Designing a nanobody against the PRC barrel domain of RimM

The starting design is a 123-residue nanobody (VHH) modelled on the PRC barrel domain of ribosome maturation factor RimM from Shewanella putrefaciens. All structures and binding effects here are predictions, not experimental findings.

Target sequence: EDEFYWRDLIGCEVVNTTGYNMGIVDQIVETGSNDVLLVKANAKDSFGKVERMIPFVPEQFIKTVDVQGKQILVDWDPDF

Starting design: EVQLVESGGGVVQPGGSLRLSCAASGFTFRLSILYWYRQAAGIERELIASISITGTTKYVDSVKGRFTISRDNSENTMYLQMNSLRAEDTGLYYCASEELVFRGGIPVLAHYWGQGTLVTVSS

Predicted starting complex, target first:
């Protein structure tokens, strides 16, 4: 069905709603509240980031998760 | 209560070594970006090294090859190994951290600071 394990998200490309490639999911970290995607930024990231922490909050920050296509669409500021 | 406590500062001759420690509590250390800053008398506080959540390190040119930042998530402690110390390395050394937190549902990067440990390099 639509179930996936956190490990299935590792390696997914993360793209924001304006089309900016935020990087590749490196880890998912479980917290006491929201889980967090640790996204390894691209080597020449336009915002100088080495990694991004993006809360896994469906609908608010995580717009779509396409495990088969290895892509996650996020509503997230690349400069955060 | 958030605490960052630096230790390991002291007086050392040029060419010497020191190892600074930063013991942390009250926040999620393993999910925080960690920093070392230093401040010499009469100068603005300067970022000198950083270590990301996944262990990526960055250094300012003046310390590259001489200083090594590291972290031990099991002990909630960050370190700065300082080798080949020079007089210009004299100053107050601060550890700092950034943690993603939610305030009223809004994600915010919280910044925490230690009180500093003094390093004096003199002959």
């Amino acid at each position: 069905e639509d179930e996936f394990y956190w490990r299935d998200l590792i390696g997914c490309e993360v793209v924001n709603t304006t089309g900016y490639n935020m990087g590749i999911v490196d880890q998912i970290v479980e917290t006491g509240s929201n889980d967090v995607l640790l996204v390894k930024a691209n080597a020449k990231d336009s915002f100088g980031k080495v990694e991004r922490m993006i809360p896994f909050v469906p609908e608010q920050f995580i717009k779509t998760v396409d495990v088969q296509g290895k892509q996650i669409l996020v509503d997230w500021d690349p400069d955060f | 209560e958030v605490q960052l406590v630096e230790s390991g500062g002291g007086v050392v001759q040029p060419g010497g070594s020191l190892r600074l420690s930063c013991a942390a509590s009250g926040f999620t250390f393993r999910l925080s970006i960690l920093y070392w800053y230093r401040q010499a008398a009469g100068i603005e506080r300067e970022l000198i090294a950083s270590i990301s959540i996944t262990g990526t390190t960055k250094y300012v040119d003046s310390v590259k090859g001489r200083f090594t930042i590291s972290r031990d998530n099991s002990e909630n402690t960050m370190y700065l190994q300082m080798n080949s110390l020079r007089a210009e390395d004299t100053g107050l050394y601060y550890c700092a951290s950034e943690e993603l937190v939610f305030r009223g549902g809004i994600p915010v990067l919280a910044h925490y600071w230690g009180q500093g440990t003094l390093v004096t390099v003199s002959s």

Numbering runs sequentially along each chain, with no antibody scheme, and residues belong to the binder unless marked as the target's. CDR1 meets target Val29 and Glu30. CDR2 lies against target Leu38, Lys40, Val50 and Met53 and hydrogen bonds to target Glu51. CDR3 covers a largely hydrophobic patch that includes target Met53, Pro55, Phe61, Trp76 and Phe80. Each step mutates the parent, meaning the best design so far, and mutations carry forward only where stated.

1. The first mutation is arginine 30 to serine. Arg30 hydrogen bonds to the backbone of target Glu30. With serine installed, the binder is predicted to be about equivalent to the parent. Ser30 makes no lasting contact, while Ile33 gains packing on target Glu51 and Met53. The arginine's bond seems dispensable.

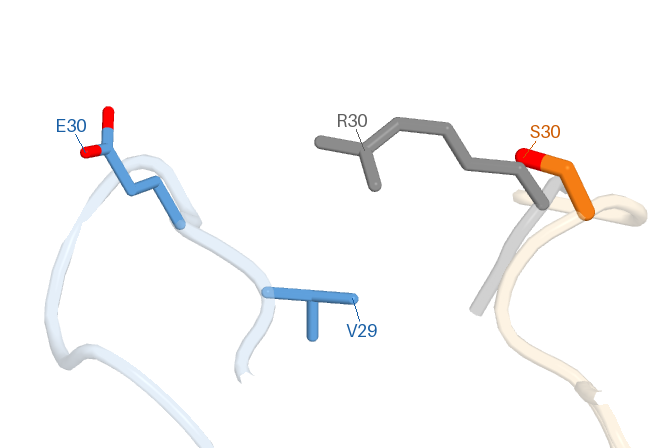
Arginine 30 (gray) to serine (orange), beside target Val29 and Glu30 (blue). These views use one predicted model apiece and draw its polar contacts as dashes; only those that persist from model to model count as bonds in the text.

2. This step changes proline 107 to leucine. Pro107 rests against target Phe61 and Trp76. The model expects binding to fall sharply. It finds no reliable pose, but the rigid proline ring may both shape CDR3 and suit these aromatic side chains.

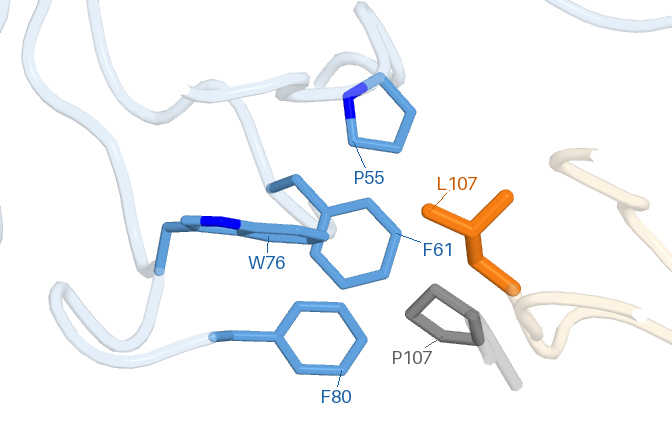
Proline 107 to leucine, with target Pro55, Phe61, Trp76 and Phe80.

3. Threonine 54 to histidine comes with leucine 100 to isoleucine. Thr54 hydrogen bonds to target Glu51, and Leu100 touches target Met53, Pro55 and Phe80. Introducing both greatly decreases predicted affinity. The pose is uncertain, and neither mutation can be blamed alone.

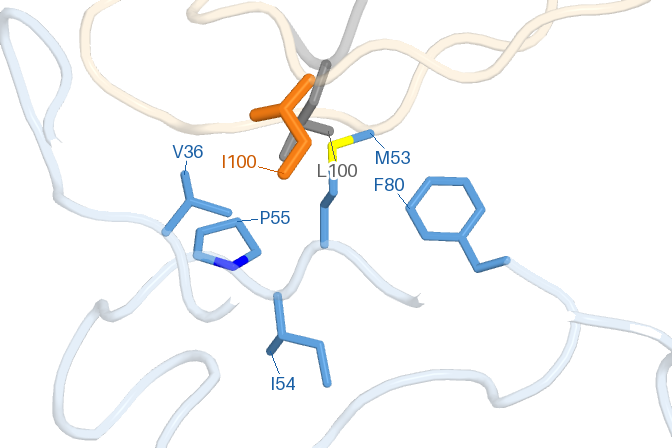
Leucine 100 to isoleucine, with target Val36, Met53, Pro55 and Phe80.

4. Arginine 30 to lysine alters the side chain that bonds to the backbone of target Glu30. The variant is predicted to bind less strongly than the parent and cannot be placed confidently. Since serine is tolerated, losing the arginine does not explain this.

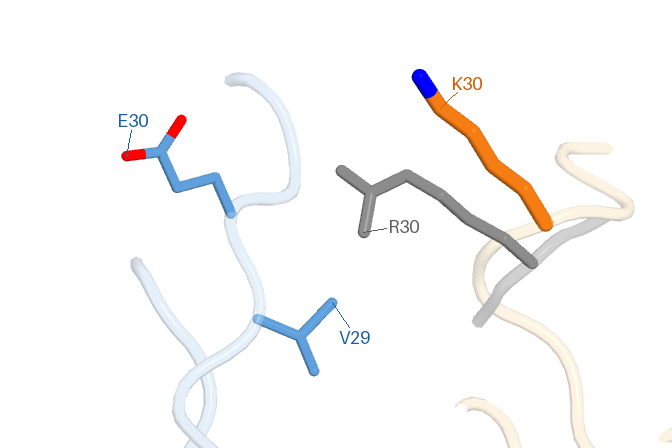
Arginine 30 to lysine, near target Val29 and Glu30.

5. Leucine 109 to valine changes a residue lying against target Phe80. With valine installed, the binder is expected to prove far inferior. No dependable pose emerges, though the shorter side chain plausibly fails to reach the ring.

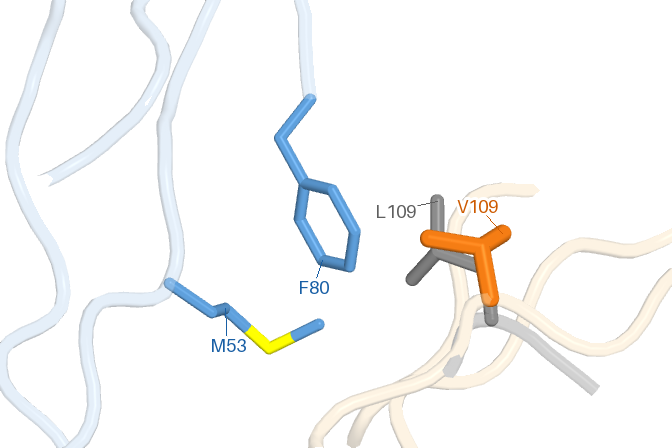
Leucine 109 to valine, with target Met53 and Phe80.

6. Leucine 31 to tryptophan is paired with lysine 58 to glutamine. Leu31 touches target Val29, and Lys58 touches target Val50. For the pair, the model expects binding to fall. With no trustworthy pose, the effects of added bulk and lost charge cannot be separated.

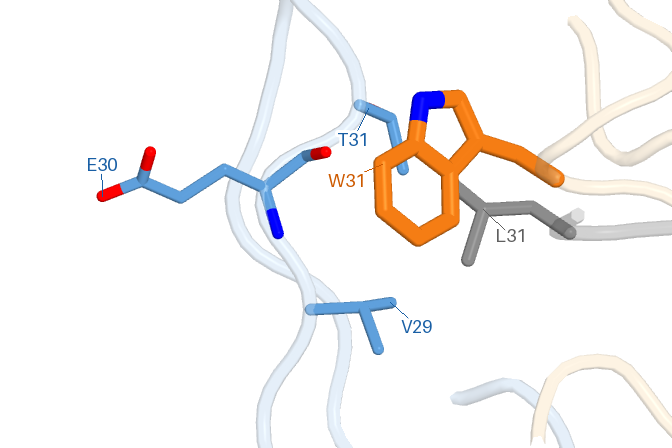
Leucine 31 to tryptophan, with target Val29, Glu30 and Thr31.

7. Leucine 109 to isoleucine revisits the contact with target Phe80. Introducing it decreases predicted affinity and leaves the pose unsettled. Isoleucine and valine both branch next to the backbone, which suggests that this site needs leucine's shape as well as its hydrophobicity.

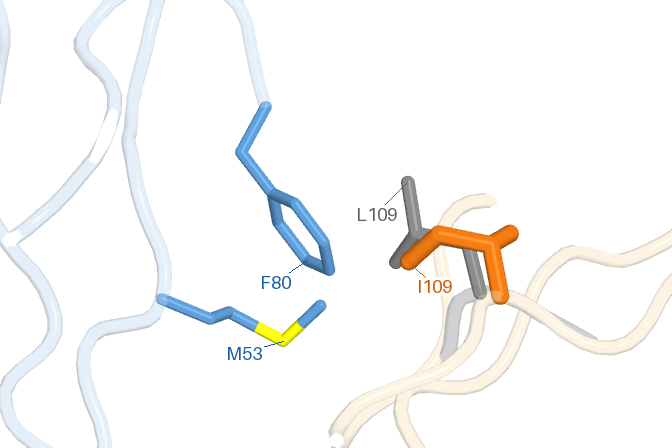
Leucine 109 to isoleucine, with target Met53 and Phe80.

8. The mutation is threonine 56 to serine. Thr56 hydrogen bonds to target Lys40 and packs against target Val50. The variant is predicted to bind far more strongly and becomes the parent. Ser56 only grazes those residues. Ser52 trades its bond to target Glu51 for packing on target Val50, and Ile33 meets target Glu51 and Met53. Removing the methyl group may let CDR2 settle better, although similar shifts bring no gain in step 1.

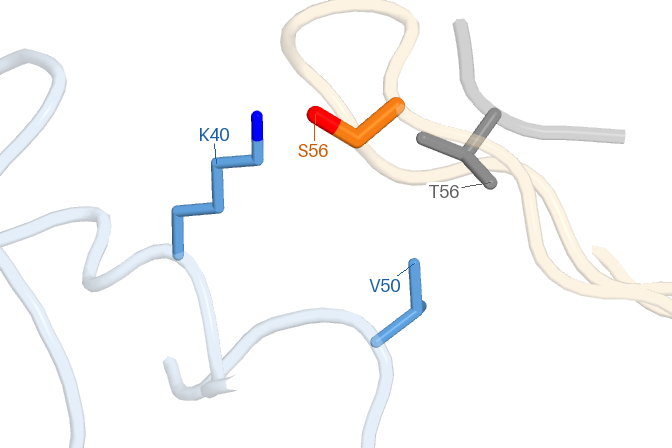
Threonine 56 to serine, with target Lys40 and Val50.

9. Threonine 28 to asparagine accompanies isoleucine 53 to valine. Thr28 has no stable contact, whereas Ile53 packs against target Leu38, Glu51 and Met53 and bonds to that glutamate through its backbone. With both installed, the binder is predicted to be much inferior. No reliable pose is available to show which mutation matters.

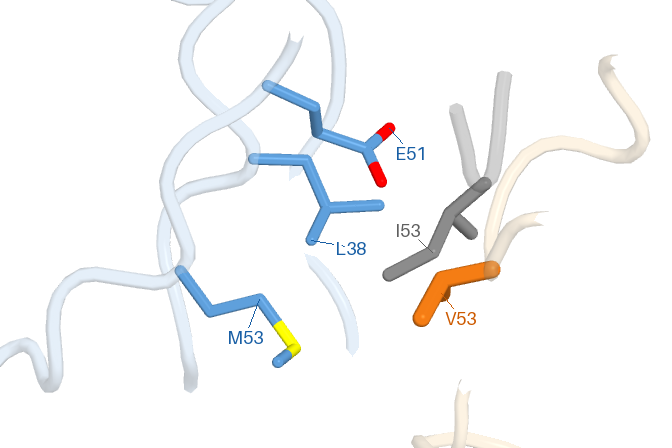
Isoleucine 53 to valine, with target Leu38, Glu51 and Met53.

10. Isoleucine 53 to valine now comes alone, at the same contacts with target Leu38, Glu51 and Met53. The model expects binding to fall steeply. Val53 keeps the backbone bond but loses target Met53, and Thr54 loses a bond to target Asp26. The shorter side chain may unsettle this parent's CDR2, which could account for step 9.

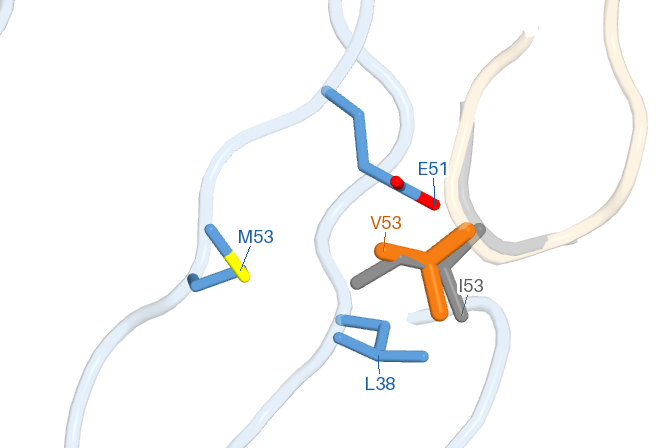
Isoleucine 53 to valine, beside target Leu38, Glu51 and Met53.

11. Serine 50 to tyrosine changes a residue that touches target Val50. Introducing it greatly decreases predicted affinity. The model cannot place the binder with confidence, perhaps because there is no room for the ring.

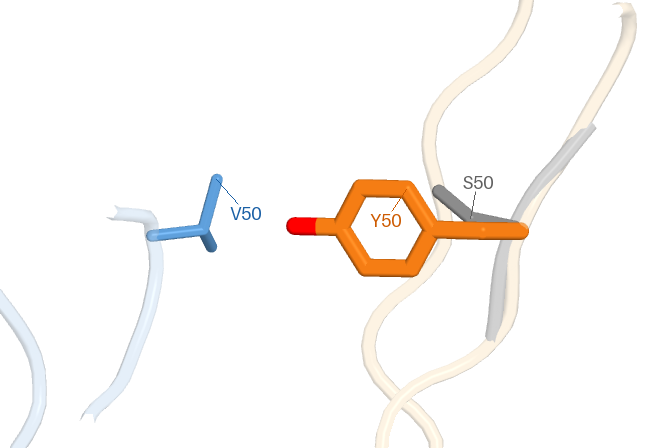
Serine 50 to tyrosine near target Val50, with the old binder laid onto the new pose.

12. Serine 50 to proline alters the same contact with target Val50. By prediction, the variant probably binds less strongly than the parent. Pro50 keeps the contact, but Lys58 loses its hold on target Asn42 and Ala43. Proline may distort the supporting backbone.

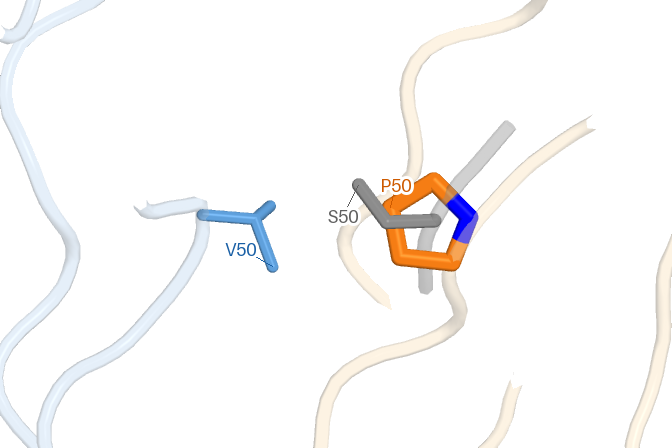
Serine 50 to proline, with target Val50.

13. Isoleucine 33 to threonine comes with serine 56 to threonine. Ile33 lies against target Glu51 and Met53, and Ser56 brushes target Lys40 and Val50. With these installed, the binder is expected to prove inferior. Thr33 hardly reaches target Glu51, while Thr56 regains its original contacts. Undoing step 8 could explain the loss, so the part played by position 33 is unclear.

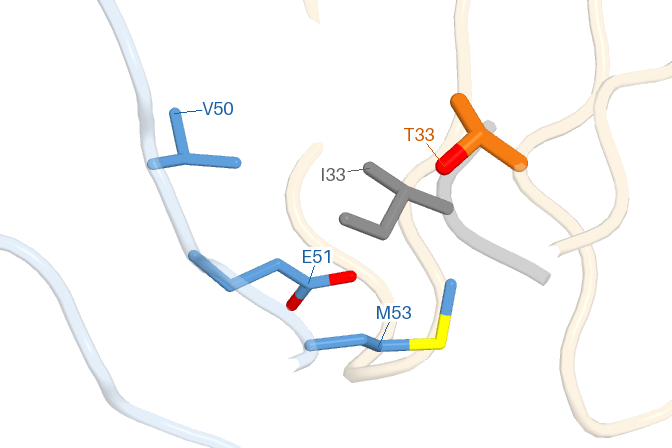
Isoleucine 33 to threonine, with target Val50, Glu51 and Met53.

14. Serine 56 to leucine replaces a side chain that just skims target Lys40 and Val50. The model expects a large fall in binding. Leu56 packs against both, while Ile33 and Ile53 lose their packing on target Glu51. Like threonine, leucine may press on target Val50 and displace its own neighbours.

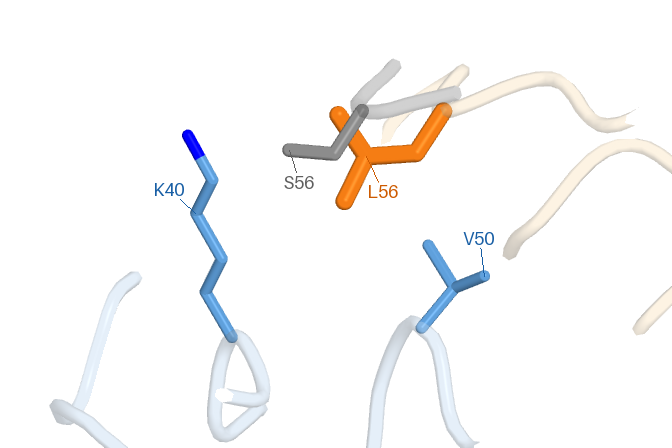
Serine 56 to leucine, with target Lys40 and Val50.

15. Serine 52 to glycine is paired with threonine 54 to serine. Ser52 touches target Val50 and Glu51. Thr54 bonds to target Asp26 and Glu51 and packs against target Asp26, Gln27 and Leu38. Introducing the pair increases predicted affinity, and this variant becomes the parent. Gly52 makes only faint contact, and Ser54 keeps the bonding to target Glu51. Smaller residues may ease the loop's fit, but neither can be credited alone.

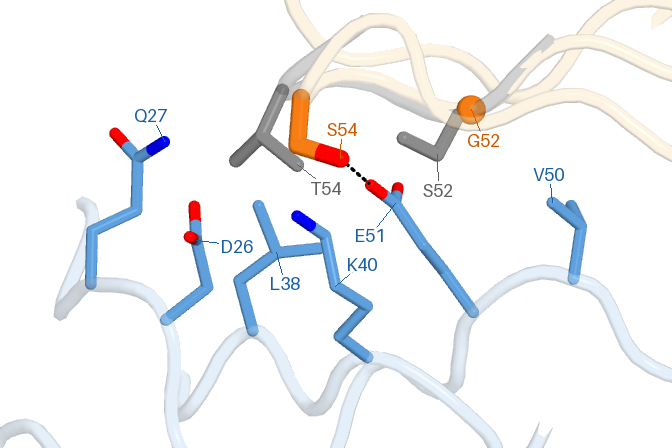
Serine 52 to glycine and threonine 54 to serine, with target Asp26, Gln27, Leu38, Val50 and Glu51.

16. Isoleucine 53 to valine is made in the new parent, where Ile53 touches target Leu38 and Met53 and its backbone bonds to target Glu51. The variant is predicted to bind about as strongly as the parent, which is retained. Val53 again loses target Met53, so that loss alone cannot explain step 10. Its smaller neighbours may now let the loop adjust.

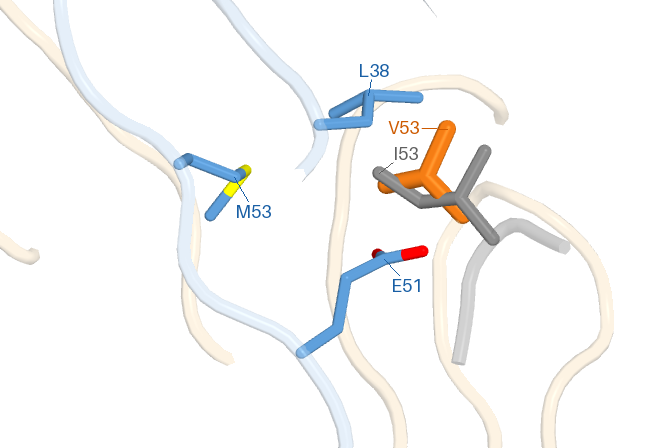
Isoleucine 53 to valine, near target Leu38, Glu51 and Met53.

17. The mutation is serine 56 to tryptophan. Ser56 lightly brushes target Lys40, Val50 and Glu51. With tryptophan installed, the binder is predicted to be slightly superior and becomes the parent. Trp56 packs against target Asp26 and Lys40, and Ser54 gains bonds to target Asp26 and Gln27. Unlike threonine and leucine, the ring does not lean on target Val50, which may be why its bulk is accepted, though the surrounding loop also differs.

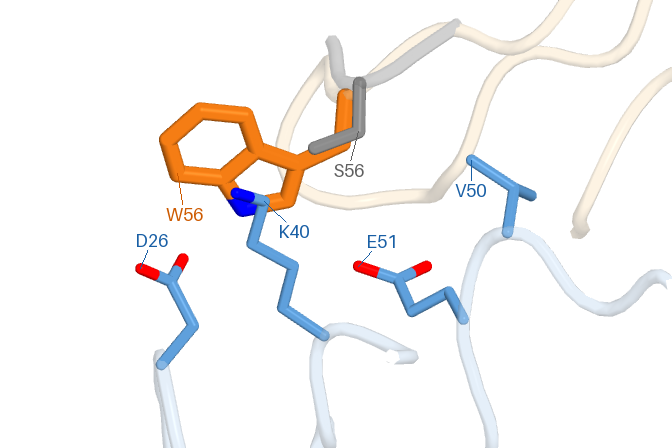
Serine 56 to tryptophan, with target Asp26, Lys40, Val50 and Glu51.

The best design overall differs from the start by serine 52 to glycine, threonine 54 to serine and threonine 56 to tryptophan. It is predicted to bind far better than the start, with a confidently modelled interface.

Final design: EVQLVESGGGVVQPGGSLRLSCAASGFTFRLSILYWYRQAAGIERELIASIGISGWTKYVDSVKGRFTISRDNSENTMYLQMNSLRAEDTGLYYCASEELVFRGGIPVLAHYWGQGTLVTVSS

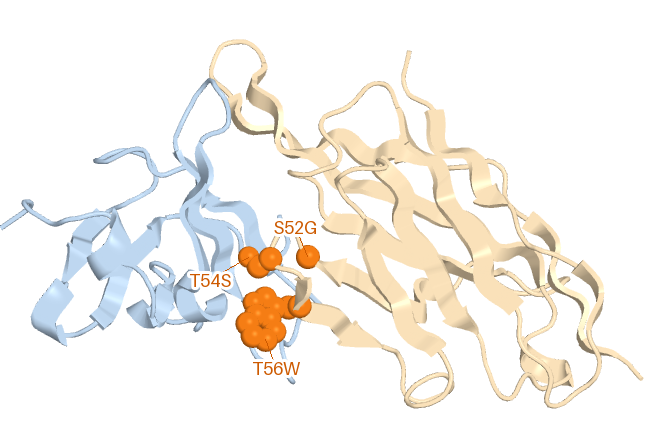
The final complex, with the target pale blue, the binder pale orange and side chains that differ from the start as orange spheres.

The predictions favor a hydrophobic CDR3 of a particular shape. Leu100 sits on target Val36, Met53 and Pro55, Pro107 on target Phe61 and Trp76, and Leu109 on target Phe80. Phe102 covers target Ser33, Asn34 and Pro55 but is never varied. CDR1 adds nonpolar packing through Leu31 and Ile33, neither of which is mutated alone.

In CDR2, the predictions favor hydrogen bonds to target Glu51 from Ser54 and the backbone of Ile53, whose side chain covers target Leu38 and Met53. Small residues suit positions 50, 52 and 54. Position 56 does best with serine or, alongside Gly52 and Ser54, a tryptophan lying against target Asp26 and Lys40.

The predictions argue against threonine or leucine at 56, tyrosine and probably proline at 50, lysine at 30, leucine at 107, and valine or isoleucine at 109. Valine at 53 is tolerated only alongside Gly52 and Ser54, so even a conservative mutation needs judging together with its neighbours.